# Tuning a nanobody loop against a DUF5618 domain-containing protein

A protein surface that mixes hydrophobic and charged side chains poses two problems at once. A binder has to cover the nonpolar part closely, and it has to offer partners to the polar groups that lose water in the process. The largely helical site on this target, a DUF5618 domain-containing protein, was such a surface, with leucines, isoleucines and tyrosines lying beside lysines and aspartates.

Target sequence: MGDFQKHIELAKEKLKATITAYDNKQSTVVGDLGTKVVEQLVEADAARNNIHFGDHQNRHEYSNKNFPPEVNKAMRNIWFAYGDLGYDGINGKRAKIVIDNLKIVIEFFEKRFGEKIYENP

Starting nanobody sequence: QLQLVESGGGLVQAGGSMRLSCAASGTISKYNMGWHRQAPGKQRELVARITGRSTYYDDSVKGRFTISRDNTKNTVYLQMNSLKVEDTAVYYCAAGNTWLSRLEVEEVDYWGQGTQVTVSS

Here is the predicted structure of the unmutated complex.
Amino acid sequence: MGDFQKHIELAKEKLKATITAYDNKQSTVVGDLGTKVVEQLVEADAARNNIHFGDHQNRHEYSNKNFPPEVNKAMRNIWFAYGDLGYDGINGKRAKIVIDNLKIVIEFFEKRFGEKIYENP
Amino acid sequence: QLQLVESGGGLVQAGGSMRLSCAASGTISKYNMGWHRQAPGKQRELVARITGRSTYYDDSVKGRFTISRDNTKNTVYLQMNSLKVEDTAVYYCAAGNTWLSRLEVEEVDYWGQGTQVTVSS
Repeated sequence: MGDFQKHIELAKEKLKATITAYDNKQSTVVGDLGTKVVEQLVEADAARNNIHFGDHQNRHEYSNKNFPPEVNKAMRNIWFAYGDLGYDGINGKRAKIVIDNLKIVIEFFEKRFGEKIYENP
Repeated sequence: QLQLVESGGGLVQAGGSMRLSCAASGTISKYNMGWHRQAPGKQRELVARITGRSTYYDDSVKGRFTISRDNTKNTVYLQMNSLKVEDTAVYYCAAGNTWLSRLEVEEVDYWGQGTQVTVSS
């Protein structure tokens, strides 16, 4: 199993946990896990191109160059909601923002990779 | 961007039946669909939802109401049998993100304008 597939499996695991946390009204957990889902998918894409990141700045630059503006906006919306959830505590509307924008990001990467990442129970 | 239009409401005697319809302006298979209601002086509450093939009903209507959908007609239905005076409310069609399984008020992305159902004794 290569680095790409390892990142995909971690993204799937964390996505399930994110949605479960939402259902359990654990809004700060939703924010934390949601950002980690995005990170795994960007890392999966980079691994397909044999690219390794040294820091967060390089990851942001990779994303800006390689993904459409609407996907990058969705990623930024997740990170902004994550910051607010950590500061404000419980906020159901910000947790929903994470889930809605994760759907945009996941649907993009599912199409790009030809793989299912979201599995509806 | 999705528009929902309810129809079928009106006056009915207790014990009677009524069928509500919700016509959507676009593809409904991408959404969790459902019905909420709001009685005078009360908060809007989920009555029924349909997510794929799974259905949910509030305990107050279980066994009396049936939600269904026709994805080819982009229409959702609520069959209401054995109506009680307590069922008097404005009924709203709702659509939400398929990843959010509950279709609670804060999870609804699109609302209809509502249709009045009045059950007389």

Every gain or loss in binding described here was computed from the interface of a predicted structure, and nothing was measured. Residues are numbered sequentially along each chain, not by an antibody scheme.

The starting binder met the target through its third hypervariable loop, CDR3. Its Trp99 and Leu100 supplied nonpolar contact, while Asn97, Glu107 and Asp109 reached polar groups. Each step made one substitution in the template, meaning the best design up to that point, and was compared with it.

## 1. E107K

E107K brought a large predicted loss. The binder's Glu107 had hydrogen-bonded to target Tyr22 and rested against it, but with lysine the binder could not be placed reliably. Reversing the charge near target Lys96 may have introduced repulsion. The starting design remained the template.

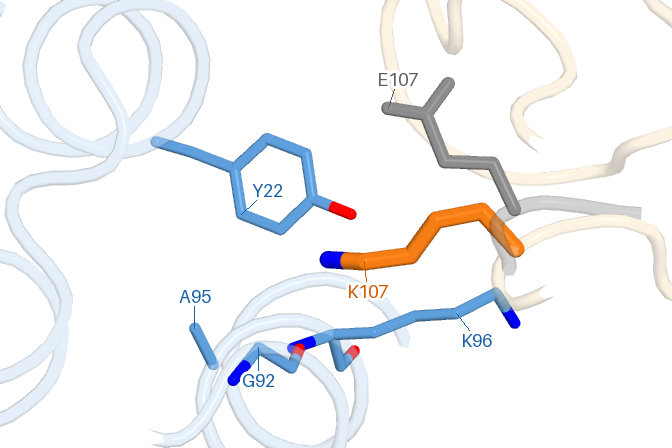
E107K laid onto the template's pose, with the old side chain in gray, the new one in orange, and target Tyr22, Gly92, Ala95 and Lys96 in blue. Only one of the repeated predictions is pictured each time, with dashes for its possible hydrogen bonds; the text follows the consensus of the predictions, so the two can differ.

## 2. D109I

The substitution D109I produced a large predicted loss and was dropped. Binder Asp109 had formed a salt bridge with target Lys96 while sitting near the like charge of target Asp100. The variant had no dependable binding geometry. Isoleucine removed the acid but offered the lysine no polar partner, which probably outweighed any relief from repulsion.

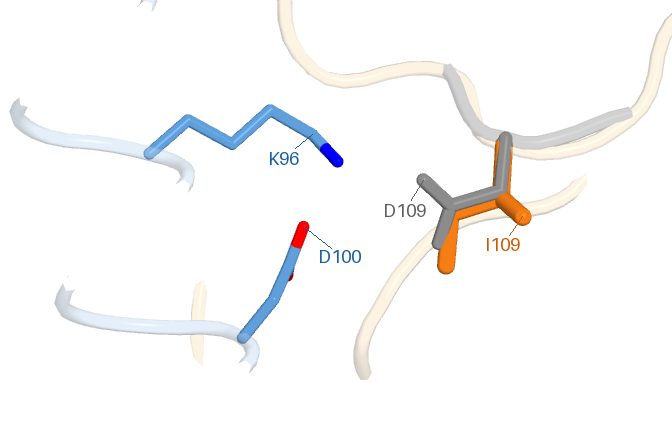
D109I superimposed on the template's pose, beside target Lys96 and Asp100.

## 3. N97D

With N97D, predicted binding fell sharply. Binder Asn97 had made a hydrogen bond to target Asp100, and the modelled complex became uncertain after the change. Aspartate has nearly the same shape, but it lacks the amide's hydrogen-bond donor and would presumably have set one negative charge against another. Asparagine stayed.

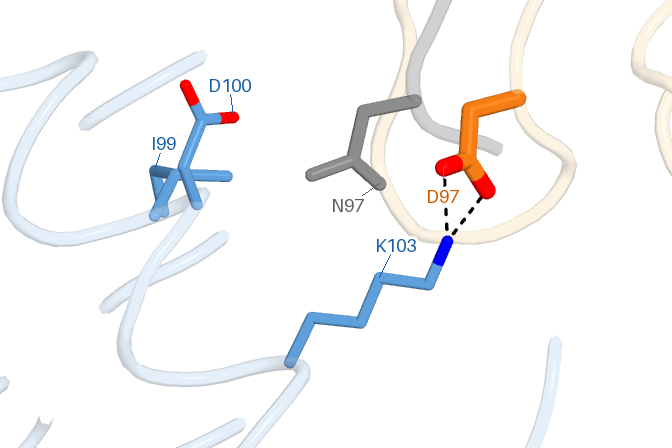
N97D with target Ile99, Asp100 and Lys103.

## 4. E107D

E107D gave a predicted gain and entered the template. Shorter by one methylene group, Asp107 kept both the hydrogen bond and the packing with target Tyr22.

The differences appeared elsewhere in the loop. The backbone of binder Ser101 gained a hydrogen bond to target Asp23, and binder Arg102 bonded to the backbone of target Tyr22 and leaned on target Lys25. In exchange, binder Asn97 lost its bond to target Asp100, and binder Trp99 lost touch with target Ile99. The shorter acid may have let the loop settle closer to the Tyr22 side of the site.

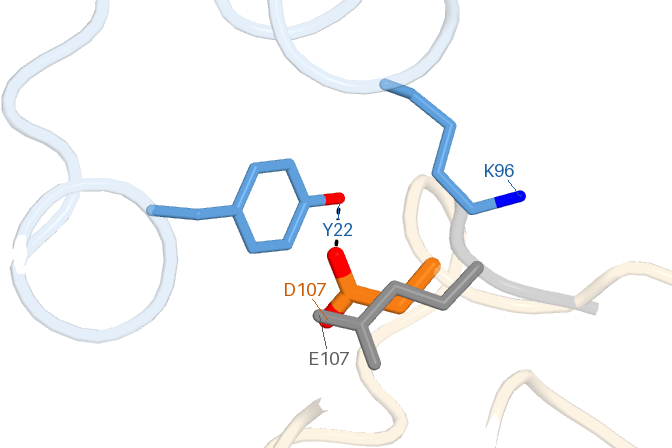
E107D with target Tyr22 and Lys96.

## 5. W99E

A large predicted loss followed W99E. The binder's Trp99 had lain against target Leu15, Ile19, Leu102, Lys103, Ile106 and Tyr118, whereas the glutamate variant yielded no convincing complex. A carboxylate is costly to strip of water, and this mostly nonpolar patch probably offered little in return. The template was unchanged.

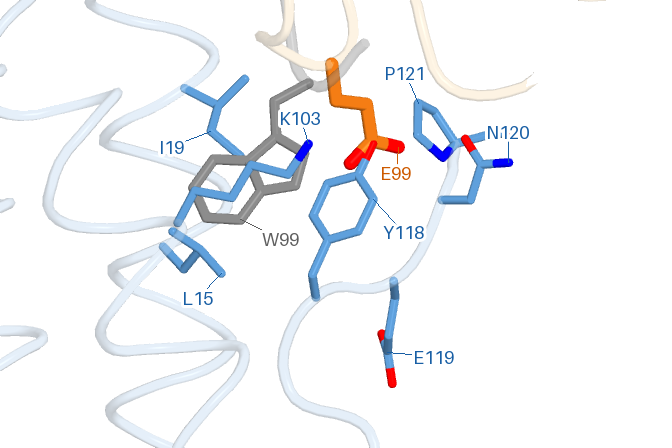
W99E laid onto the template's pose, near target residues including Leu15, Ile19, Lys103 and Tyr118.

## 6. W99I

W99I also caused a large predicted loss, so tryptophan was retained. Its broad contact with the target's hydrophobic patch gave way to an uncertain placement of the binder. Since isoleucine is itself nonpolar, the result suggested that the patch called for the reach and flat face of the indole ring as well as its hydrophobicity.

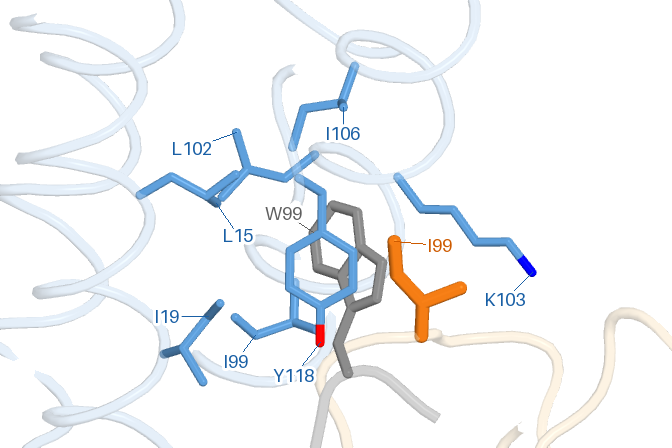
W99I among target Leu15, Ile19, Ile99, Leu102, Lys103, Ile106 and Tyr118.

## 7. L100V

L100V yielded a predicted gain and was carried forward with E107D. Valine touched target Tyr22 and Ile99, just as leucine had. Nearby, binder Asn97 recovered its hydrogen bond to target Asp100, and binder Arg102 came to rest against target Tyr22. The smaller side chain seemed to preserve the nonpolar contact while giving its neighbours room to fit.

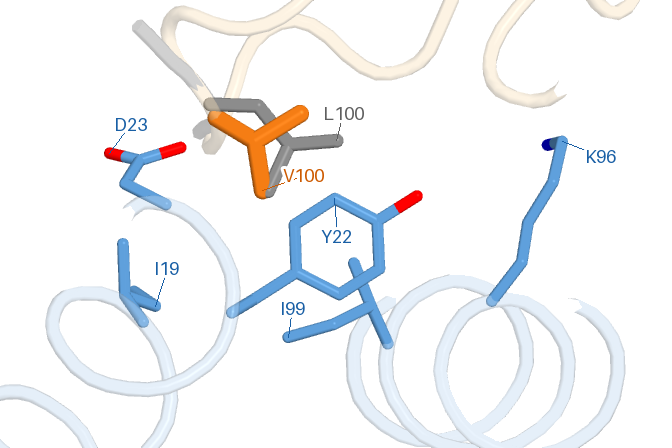
L100V with target Ile19, Tyr22, Asp23, Lys96 and Ile99.

## 8. D107E

Restoring glutamate with D107E led to a predicted loss, and Asp107 stayed. Glu107 kept the hydrogen bond and packing with target Tyr22 and even added contact with target Lys96, so the contacts alone did not explain the result. The shorter acid had now been preferred with either leucine or valine at binder position 100.

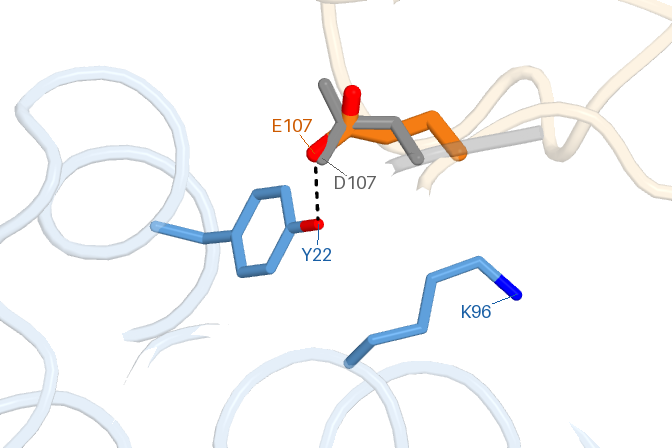
D107E beside target Tyr22 and Lys96.

## 9. R102P

For R102P, the predicted loss was large. Binder Arg102 had stretched along target Tyr22, Asp23 and Lys25, despite sharing the lysine's positive charge. No trustworthy arrangement emerged with proline, which may have both removed that reach and constrained the loop's backbone. The template kept arginine.

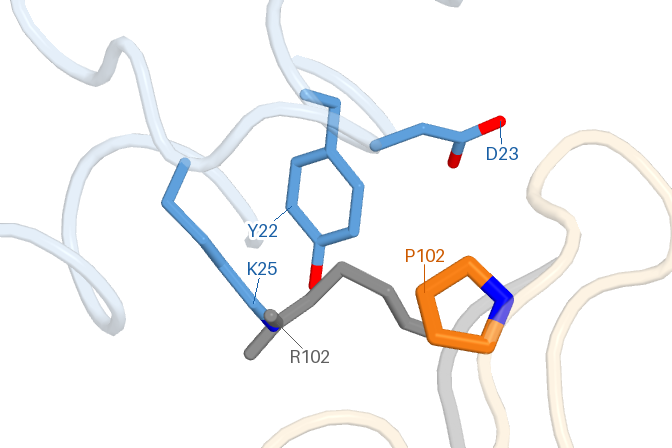
R102P with target Tyr22, Asp23 and Lys25.

## 10. D107Y

D107Y resulted in a large predicted loss and was set aside. The compact Asp107 had touched and hydrogen-bonded to target Tyr22, while the variant's position on the target was unresolved. Tyrosine can form hydrogen bonds too, so its bulk or its lack of negative charge was the likelier problem.

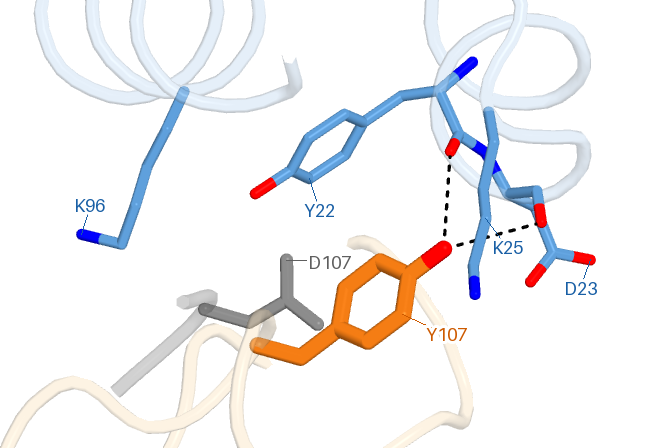
D107Y with target Tyr22, Asp23, Lys25 and Lys96.

## 11. N97A

Trimming the side chain with N97A came at a large predicted cost. Alanine could not reproduce the hydrogen bond from binder Asn97 to target Asp100, and the binder had no well-defined fit. Because no charge was introduced, the missing amide itself appeared to matter. The substitution was discarded.

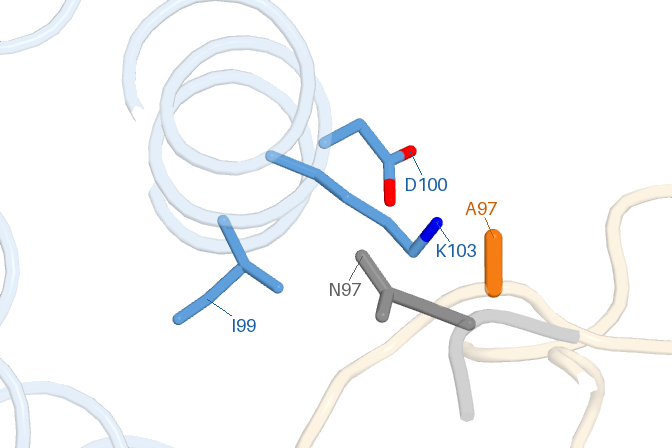
N97A overlaid on the template's pose, with target Ile99, Asp100 and Lys103.

## 12. N97V

N97V likewise gave a large predicted loss, leaving the template as it was. Valine is closer to asparagine in size, but its side chain had no way to bond to target Asp100, and the complex was again too uncertain to interpret. Filling the space apparently could not replace the polar interaction.

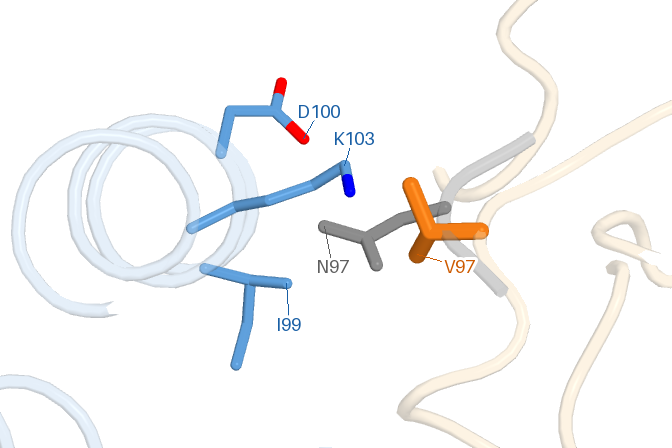
N97V beside target Ile99, Asp100 and Lys103.

## 13. N97P

The outcome of N97P was a large predicted loss. Pro97 gave up the bond to target Asp100 and made no consistent contact of its own. Binder Trp99 also left target Ile19, and at target Lys25 the binder's Glu104 took over from Arg102, touching the lysine and forming a salt bridge. These shifts suggested a rearranged loop for which the new ion pair could not compensate. Asn97 was kept.

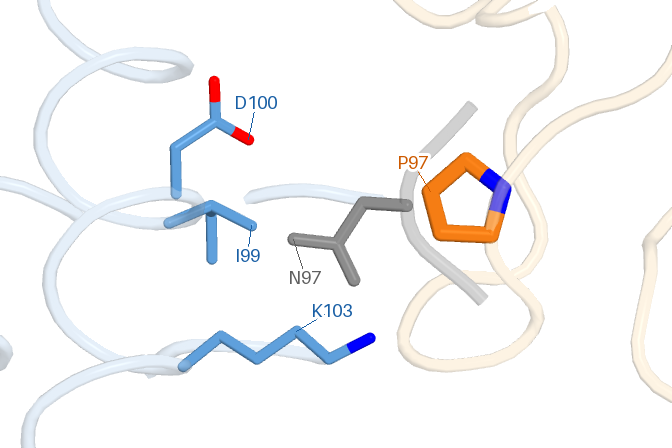
N97P near target Ile99, Asp100 and Lys103.

## 14. R102Y

R102Y incurred a large predicted loss and was not adopted. Where arginine had spanned target Tyr22, Asp23 and Lys25, tyrosine touched only Asp23. A rigid, neutral ring probably followed this edge of the site less well than a long, flexible side chain whose charge complemented the aspartate.

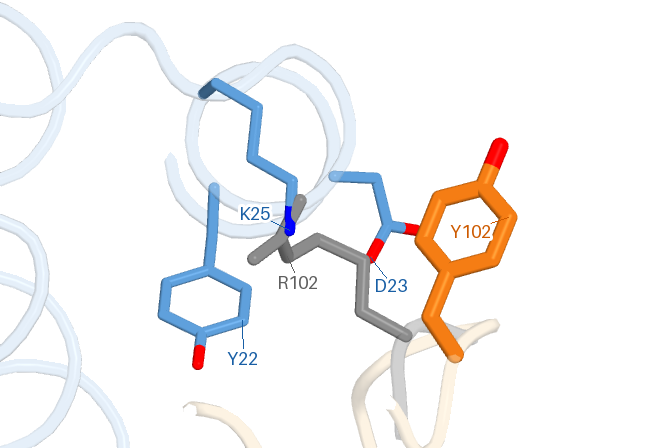
R102Y with target Tyr22, Asp23 and Lys25.

## 15. D109N

D109N delivered a predicted gain and joined E107D and L100V in the template. The salt bridge to target Lys96 became a hydrogen bond, and the binder no longer held this negative charge near target Asp100. Binder Asn97 added a bond to the backbone of target Ile99, and binder Trp99 regained contact with that same residue. Unlike isoleucine in step 2, asparagine plausibly relieved the repulsion while still giving the lysine a polar partner.

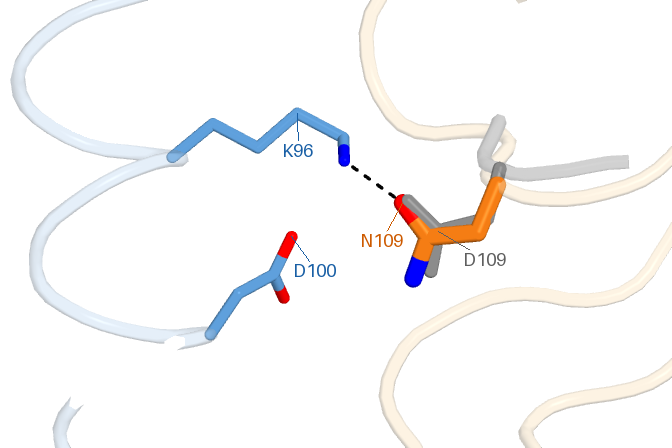
D109N with target Lys96 and Asp100.

## 16. N97R

N97R ended in a large predicted loss. Binder Asn97 had by now linked target Asp100 and the backbone of target Ile99, and the arginine variant found no credible binding mode. Although a positive charge might seem suited to Asp100, arginine was perhaps too long for those bonds and may have been repelled by target Lys103. The template stood.

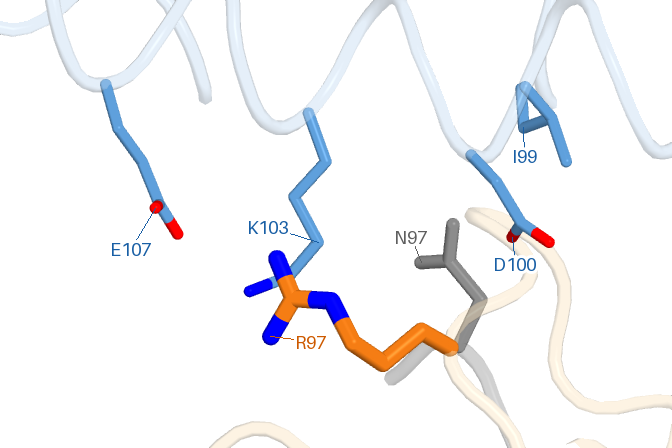
N97R laid onto the template's pose, with the target's Ile99, Asp100, Lys103 and Glu107.

## 17. W99L

W99L registered a predicted loss and was not kept. Leucine still touched target Ile99, Leu102, Lys103 and Tyr118, and its backbone gained a hydrogen bond to Tyr118, but it no longer reached target Leu15, Ile19 or Ile106. Binder Asn97 pressed against target Ile99 and Lys103, and binder Thr98 bonded to that lysine, while binder Ser101 lost its bonds to target Asp23. The new contacts apparently did not make up for the lost bonds and the partly uncovered patch.

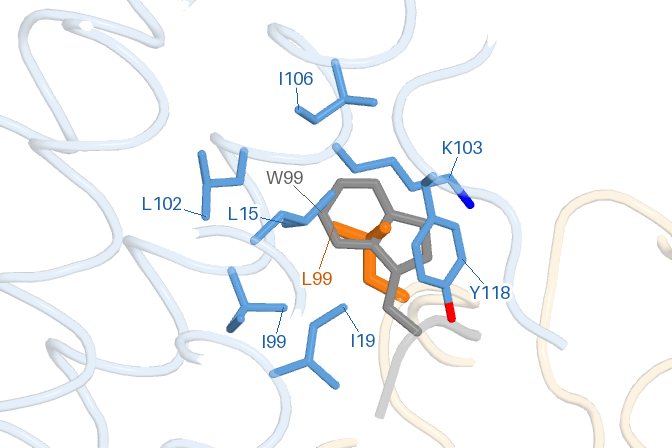
W99L among target Leu15, Ile19, Ile99, Leu102, Lys103, Ile106 and Tyr118.

## The resulting design

The best design overall was the template from step 15, carrying L100V, E107D and D109N. These conservative substitutions together gave a large predicted gain over the start, although confidence in the modelled interface was only moderate.

Final nanobody sequence: QLQLVESGGGLVQAGGSMRLSCAASGTISKYNMGWHRQAPGKQRELVARITGRSTYYDDSVKGRFTISRDNTKNTVYLQMNSLKVEDTAVYYCAAGNTWVSRLEVEDVNYWGQGTQVTVSS

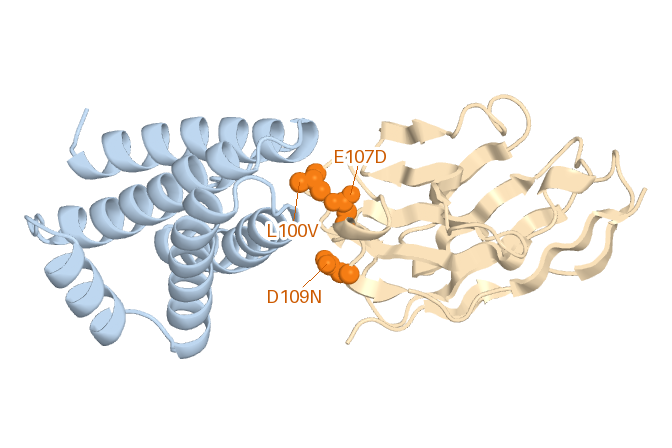
The whole final complex, with the target in pale blue, the binder in pale orange, and the side chains changed by L100V, E107D and D109N as orange spheres.

## What this target wanted from a binder

The predictions favored a CDR3 built around a large aromatic side chain and a small amide. Binder Trp99 covered the hydrophobic patch around target Leu15, Ile19, Leu102, Ile106 and Tyr118, while binder Asn97 bonded to target Asp100 and the adjacent backbone. Every replacement tried at either position brought a predicted loss.

Around target Tyr22, the preferred binder residues were a compact hydrophobe, Val100, and a short acid, Asp107. Binder Ser101, which was never varied, supplied hydrogen bonds to target Asp23, and the long Arg102 lay along the same edge. At binder position 109, a neutral amide did best between the opposite charges of target Lys96 and Asp100.

The predictions disfavored shrinking binder Trp99, removing the amide at 97, putting proline or tyrosine at 102, placing a longer, bulkier or positive side chain at 107, and putting nonpolar isoleucine at 109. They rewarded small adjustments of length or charge that kept each residue's existing partners and appeared to let the rest of the loop fit more closely.